# Shaping a minibinder against an ArsR family regulator

Our starting design was a 70-residue, three-helix minibinder that rested mainly on its third helix against the target, an ArsR family transcriptional regulator from Natrialbaceae. Every structure and binding outcome here was predicted by computer rather than measured.

Target sequence: MCGYPLVICMSQVHDELYEVVSNVQRRQLLFALLEDSPKPDSPEELDTPPDSTKSEESIRIEYRHVHLPKLDEQGFINWFPKMNYVEQGPKFDEVESTLELLAEHHKELAKVK

Starting binder: NSVRDRVLEILDEAKRIARRISSPERRAAAYAMIYDLERRLRNAGGDEDIEEDLYFKAVLLRHIIRKLAQ

Predicted starting complex, target first:
Amino acid sequence: MCGYPLVICMSQVHDELYEVVSNVQRRQLLFALLEDSPKPDSPEELDTPPDSTKSEESIRIEYRHVHLPKLDEQGFINWFPKMNYVEQGPKFDEVESTLELLAEHHKELAKVK
Amino acid sequence: NSVRDRVLEILDEAKRIARRISSPERRAAAYAMIYDLERRLRNAGGDEDIEEDLYFKAVLLRHIIRKLAQ
């Protein structure tokens, strides 16, 4: 069984995006790249504070070893680990308008909280 | 819970839109995804981080369903 049950429902790139946006660090990086690219490859450069239940070290480890490799492999970013930065990847244009929609809803969610 | 209520509103709208999807397989898959998010929301137990994660999945799902229903 593949990890993307939605291939029938949508394009493969949007199926991949659906799984990607479930994590705050991944979605916040993608939102940040809408505004300015390239960016440093550290989570401290994102607008949203880290989850208060995790240490800064744990957040950096997860970001570098889980989130950046995942986004790079899927093509949403180009990650240059030796140069310590990220930029929009080859699939970014395909999802850019969808990411803009999600970013607008991020602003609306802040009003609810 | 305001975030929970917003997620439920989005999923309810997604159900209404999904009725217009012409492909039975795509329509069934859309409903399955909506029900999965509803289940995850029920199991979140008030965890605001989980509710926020589900919010973005719900917004994206509704967007995709809108495209499929055209």

Along helix 3, the binder's Phe56, Val59 and Leu60 met a largely hydrophobic surface that included target Leu17, Tyr18, Phe31 and Leu102. Nearby, binder Glu52 and Asp53 formed salt bridges with target Arg27. Helix 1 touched the target's C-terminal end, and helix 2 its N-terminal region.

## 1. Asp53 to Gln, Lys57 to His

With Asp53 changed to Gln and Lys57 to His, the design ranked worse. Both new side chains hydrogen-bonded to the target's backbone, but position 53 lost its salt bridge to target Arg27, and position 57 its bridge to target Glu19. Either lost charge pair could have been responsible.

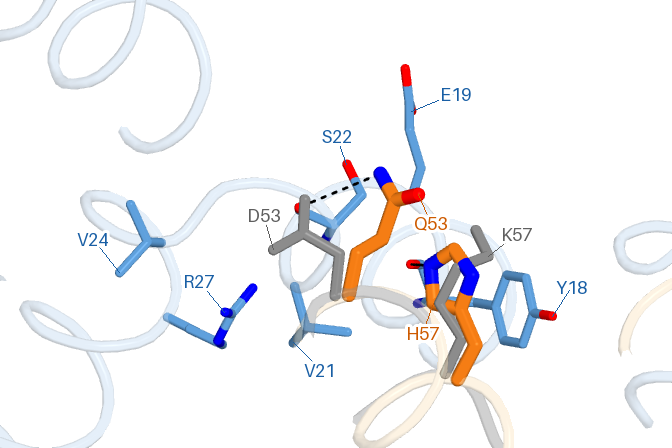
Asp53 to Gln and Lys57 to His near target Tyr18, Glu19, Ser22 and Arg27, with old side chains gray, new ones orange and target residues blue. In every panel, a dashed line is a polar contact in that particular model; the description keeps to bonds found in a majority of the models.

## 2. Glu52 to Phe, Leu61 to Phe

Changing both Glu52 and Leu61 to Phe sent computed binding far down. Glu52 had bridged target Arg27 and Lys113, while Leu61 had only grazed target Tyr18. The variant could not be placed reliably, but an uncharged ring seemed a poor partner for two positive residues.

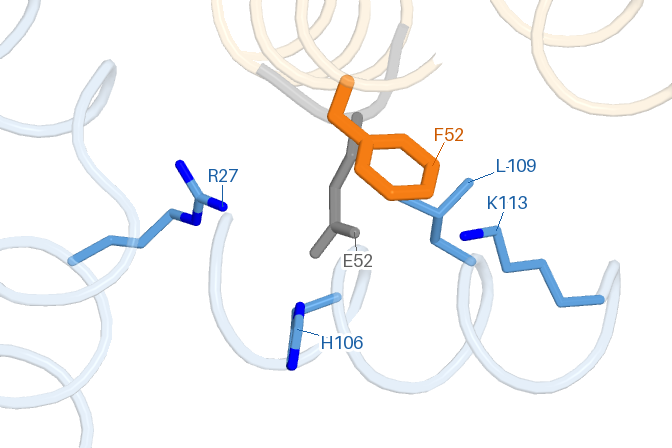
Glu52 to Phe beside target Arg27, Leu109 and Lys113.

## 3. Glu52 to Pro, Lys57 to Arg

Glu52 to Pro with Lys57 to Arg scored far below the start. Proline gave up both salt bridges and may also have disturbed helix 3. Arg57 still lay against target Tyr18 and Ser22, but lacked the lysine's hydrogen bond and salt bridge.

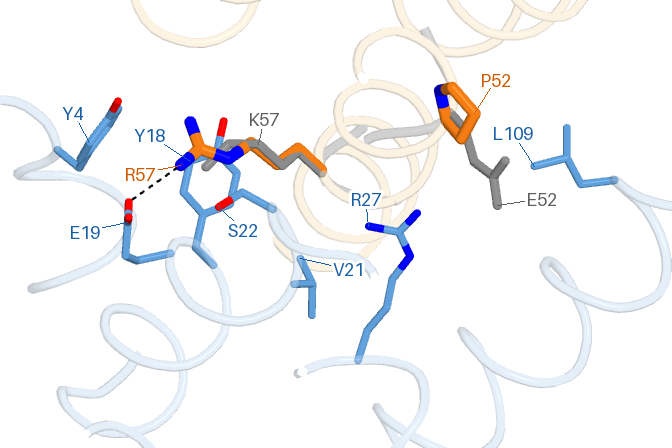
Glu52 to Pro and Lys57 to Arg among target Tyr18, Glu19, Ser22 and Arg27.

## 4. Arg6 to Leu, Ile64 to Met

Next came Arg6 to Leu and Ile64 to Met, and computed binding went up. On helix 1, Leu6 kept the contact with target Val112, now pairing two nonpolar side chains. On helix 3, the longer Met64 reached target Ile8 as well as Met10. Either might have improved the hydrophobic fit, and both were carried forward.

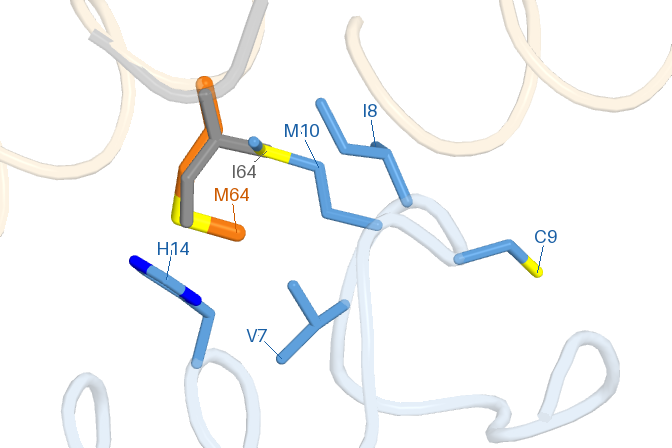
Ile64 to Met beside target Ile8, Met10 and His14.

## 5. Ile65 to Met, Lys67 to Glu

Ile65 to Met with Lys67 to Glu scored about level with the best design so far, and neither was kept. Position 65 still only brushed target Ile8, and position 67 stayed against target Met10 despite its reversed charge, suggesting that charge mattered little there.

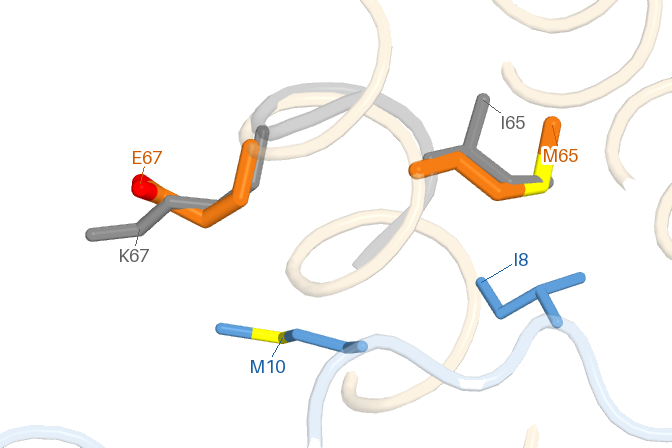
Ile65 to Met and Lys67 to Glu near target Ile8 and Met10.

## 6. Leu37 to Ser, Arg62 to Lys

The ranking hardly moved with Leu37 to Ser and Arg62 to Lys, which were left behind. Position 37, on helix 2, remained at the fringe of target Tyr18. Position 62 lost its hydrogen bond to target His105, and binder Lys57 lost its polar contacts too, so those interactions appeared dispensable.

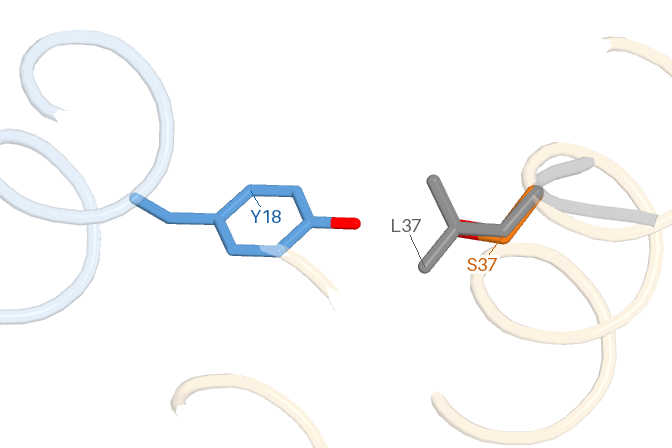
Leu37 to Ser near target Tyr18.

## 7. Arg26 to Leu, Leu60 to Gln

Together, Arg26 to Leu and Leu60 to Gln were expected to hurt binding greatly. Arg26, on helix 2, had only skimmed target Ile8 and Cys9, whereas Leu60 had nestled against target Leu17 and Tyr18. No dependable arrangement emerged, but a polar amide in that hydrophobic patch was the likelier problem.

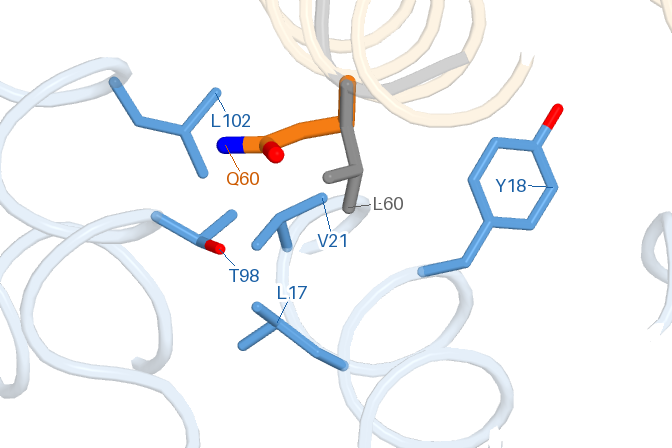
Leu60 to Gln, overlaid on the earlier design's pose, among target Leu17, Tyr18 and Val21.

## 8. Glu52 to Gln, Arg62 to Tyr

Glu52 to Gln with Arg62 to Tyr ranked far worse. Gln52 kept its contact with target Leu109 but lost both salt bridges, and Tyr62 found no lasting partner. Because losing Arg62's hydrogen bond had been tolerated in trial 6, suspicion fell on the missing negative charge, though the bulky tyrosine could have contributed.

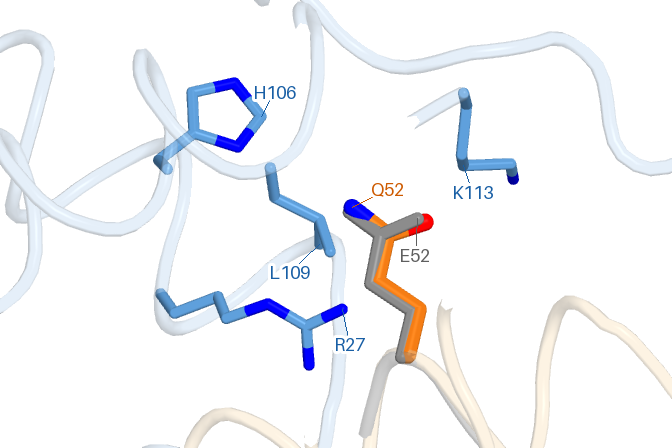
Glu52 to Gln beside target Arg27, Leu109 and Lys113.

## 9. Leu61 to Tyr, Met64 to Val

Computed binding dropped steeply with Leu61 to Tyr and Met64 to Val, and the binder's placement became uncertain. The short, branched valine may have lost methionine's reach to target Ile8 and Met10, or tyrosine may have crowded target Tyr18.

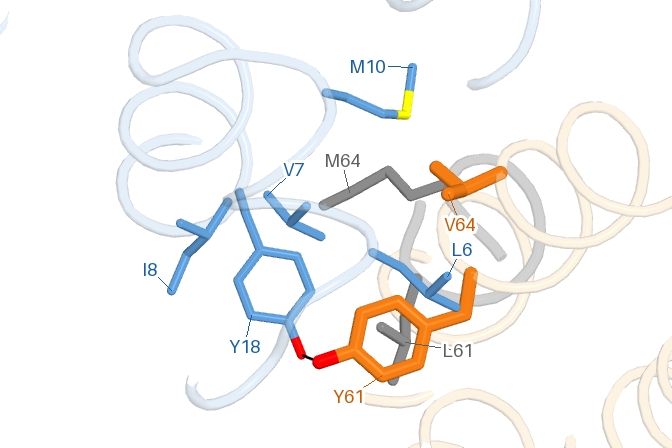
Leu61 to Tyr and Met64 to Val near target Ile8, Met10 and Tyr18.

## 10. Pro24 to Arg, Lys57 to Met

Pro24 to Arg with Lys57 to Met scored above the best design so far, and both substitutions were carried forward. Met57 lay against target Tyr18 and Ser22 without the lysine's polar bonds, while binder Leu60 gained contact with target Val21. A flexible, nonpolar chain plausibly suited that aromatic neighbor. Position 24 made no consistent target contact before or after, although replacing proline might have steadied helix 2.

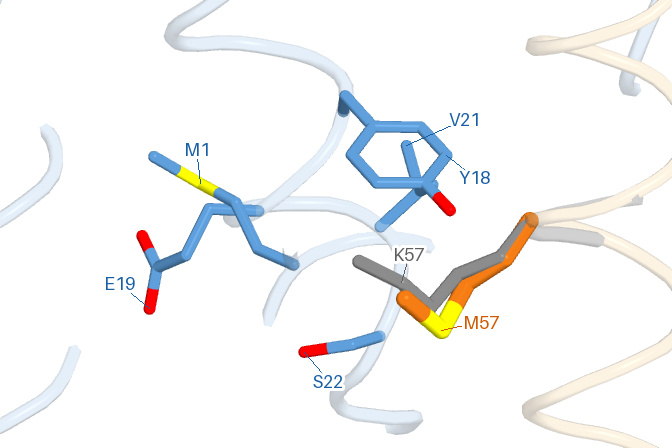
Lys57 to Met beside target Tyr18, Glu19, Val21 and Ser22.

## 11. Met57 to Trp, Leu68 to Phe

With Met57 changed to Trp and Leu68 to Phe, the design ranked far worse. Met57 had fitted against target Tyr18 and Ser22, and Leu68 against target Ile8. The rings may have been too bulky, but without a trustworthy pose that remained a guess.

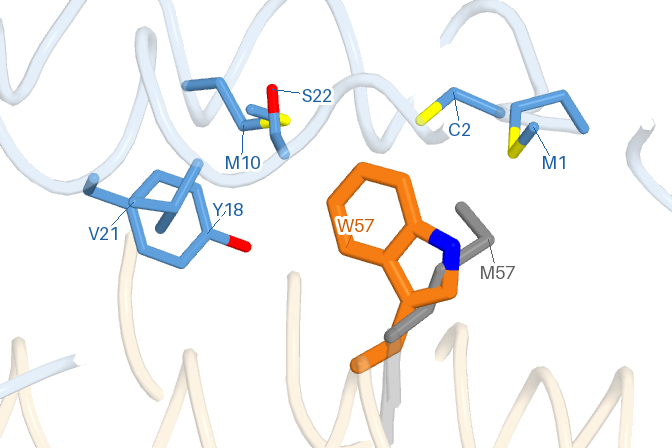
Met57 to Trp near target Tyr18, Val21 and Ser22.

## 12. Asp49 to Trp, Asp53 to Ala

Asp49 to Trp and Asp53 to Ala brought computed binding down. Where Asp49 had scarcely reached target Pro49, tryptophan spread across target Val24 and the stretch from Asp47 to Pro50. However, Ala53 lost the salt bridge to target Arg27, and binder Leu60 slipped off target Val21. The added surface apparently did not repay those losses.

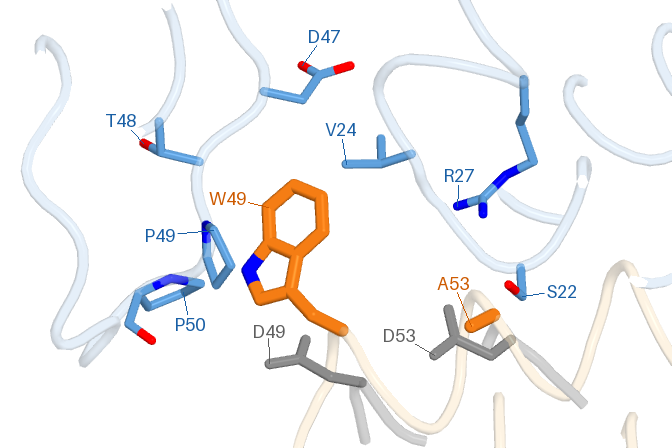
Asp49 to Trp and Asp53 to Ala among target Ser22, Val24, Arg27 and Pro49.

## 13. Arg26 to Leu, Leu68 to Ala

Arg26 to Leu, this time with Leu68 to Ala, ranked about the same, and the pair was not kept. Position 26 traded a hydrogen bond to the backbone of target Cys9 for contact with target Ile8, which Ala68 largely released. This tolerance strengthened the case against Gln60 in trial 7.

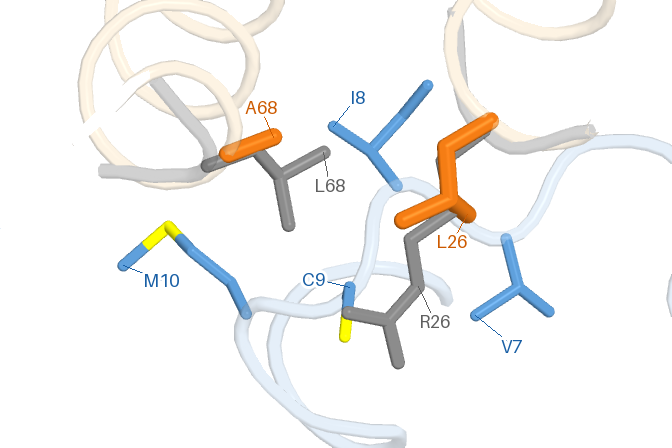
Arg26 to Leu and Leu68 to Ala around target Ile8 and Cys9.

## 14. Glu13 to Asp, Lys67 to Met

Computed binding held roughly steady with Glu13 to Asp and Lys67 to Met, so the best design so far stood. Position 13, on helix 1, had no regular target partner. Met67 rested on target Met10 as lysine and glutamate had, suggesting that various long side chains could serve.

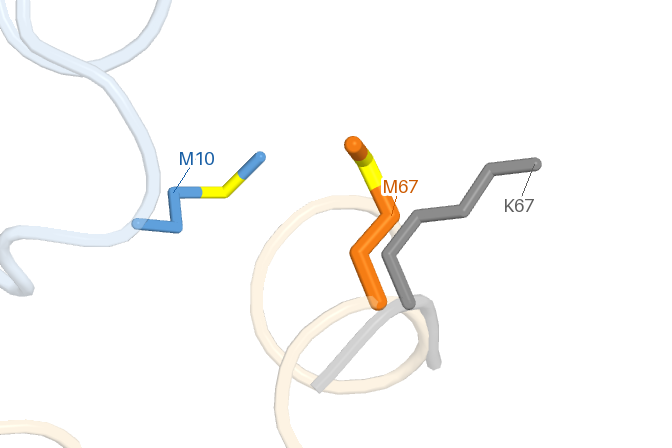
Lys67 to Met beside target Met10.

## 15. Val3 to Trp, Met57 to His

Val3 to Trp with Met57 to His scored far below the best design so far, and the predicted complex was unreliable. Tryptophan may have overfilled valine's place against target Leu109, while histidine may have matched target Tyr18 and Ser22 less well than methionine.

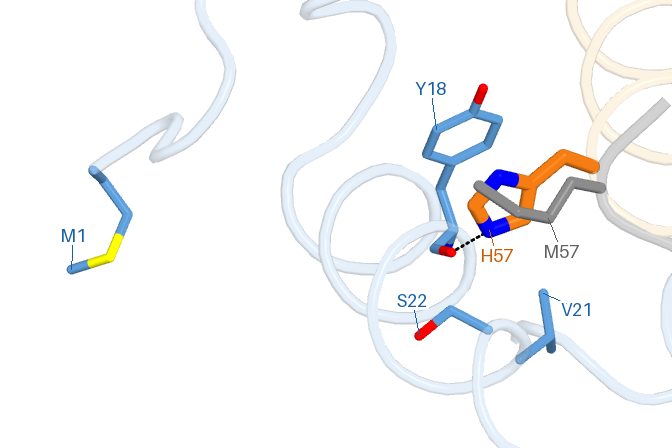
Met57 to His near target Tyr18, Val21 and Ser22.

## 16. Leu60 to Glu, Leu61 to Phe

Leu60 to Glu and Leu61 to Phe were expected to hurt binding severely. Yet new contacts appeared: Glu60 hydrogen-bonded to target His14, binder His63 did so to target Thr98, and Phe61 settled against target Tyr18. Position 60, however, lost target Val21 and put a charge beside target Leu17 and Tyr18. The cost of stripping water from that charge probably outweighed the gains.

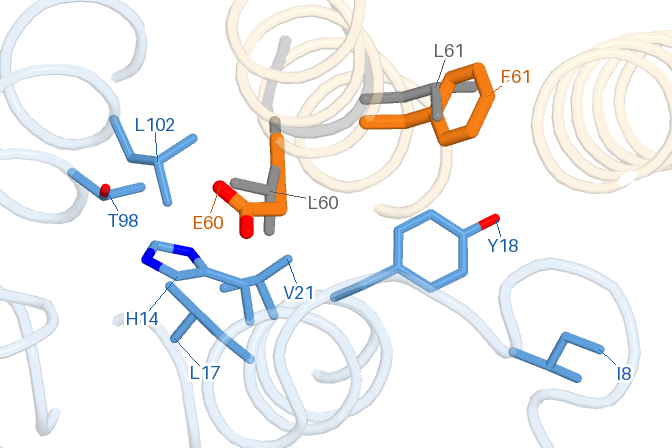
Leu60 to Glu and Leu61 to Phe among target His14, Leu17, Tyr18 and Val21.

## The final design

The overall best came from trial 10 and ranked far better than the start, with a confidently predicted interface. It carried Arg6 to Leu, Pro24 to Arg, Lys57 to Met and Ile64 to Met.

Final binder: NSVRDLVLEILDEAKRIARRISSRERRAAAYAMIYDLERRLRNAGGDEDIEEDLYFMAVLLRHMIRKLAQ

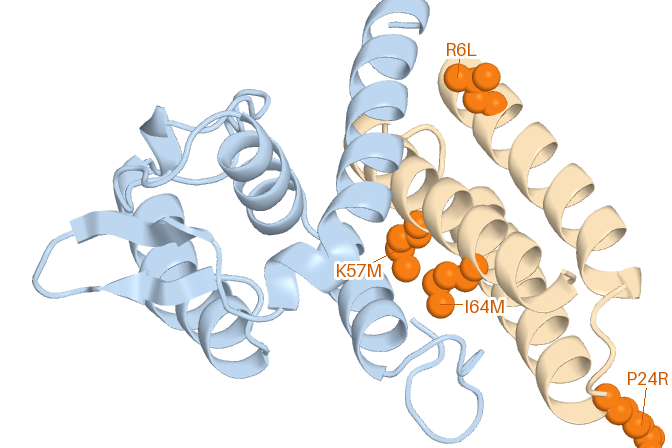
The final complex, with the target pale blue, the binder pale orange and side chains that differ from the start as orange spheres.

So what did this target want? Substitutions always came in pairs, so lessons about single positions are inferences. The predictions favored a hydrophobic face on helix 3, with leucine at binder position 60 against target Leu17, Tyr18 and Val21, and acidic residues at binder positions 52 and 53 facing target Arg27. The binder's Tyr55, Phe56, Val59 and His63 also lined the interface but were never varied.

Around that core, the predictions favored flexible, nonpolar side chains, with methionine at 57 and 64 and leucine at 6, and tolerated changes at 13, 37, 65 and 67. They disfavored designs that removed either acid, made position 60 polar, or put large rings at 3, 57 or 61.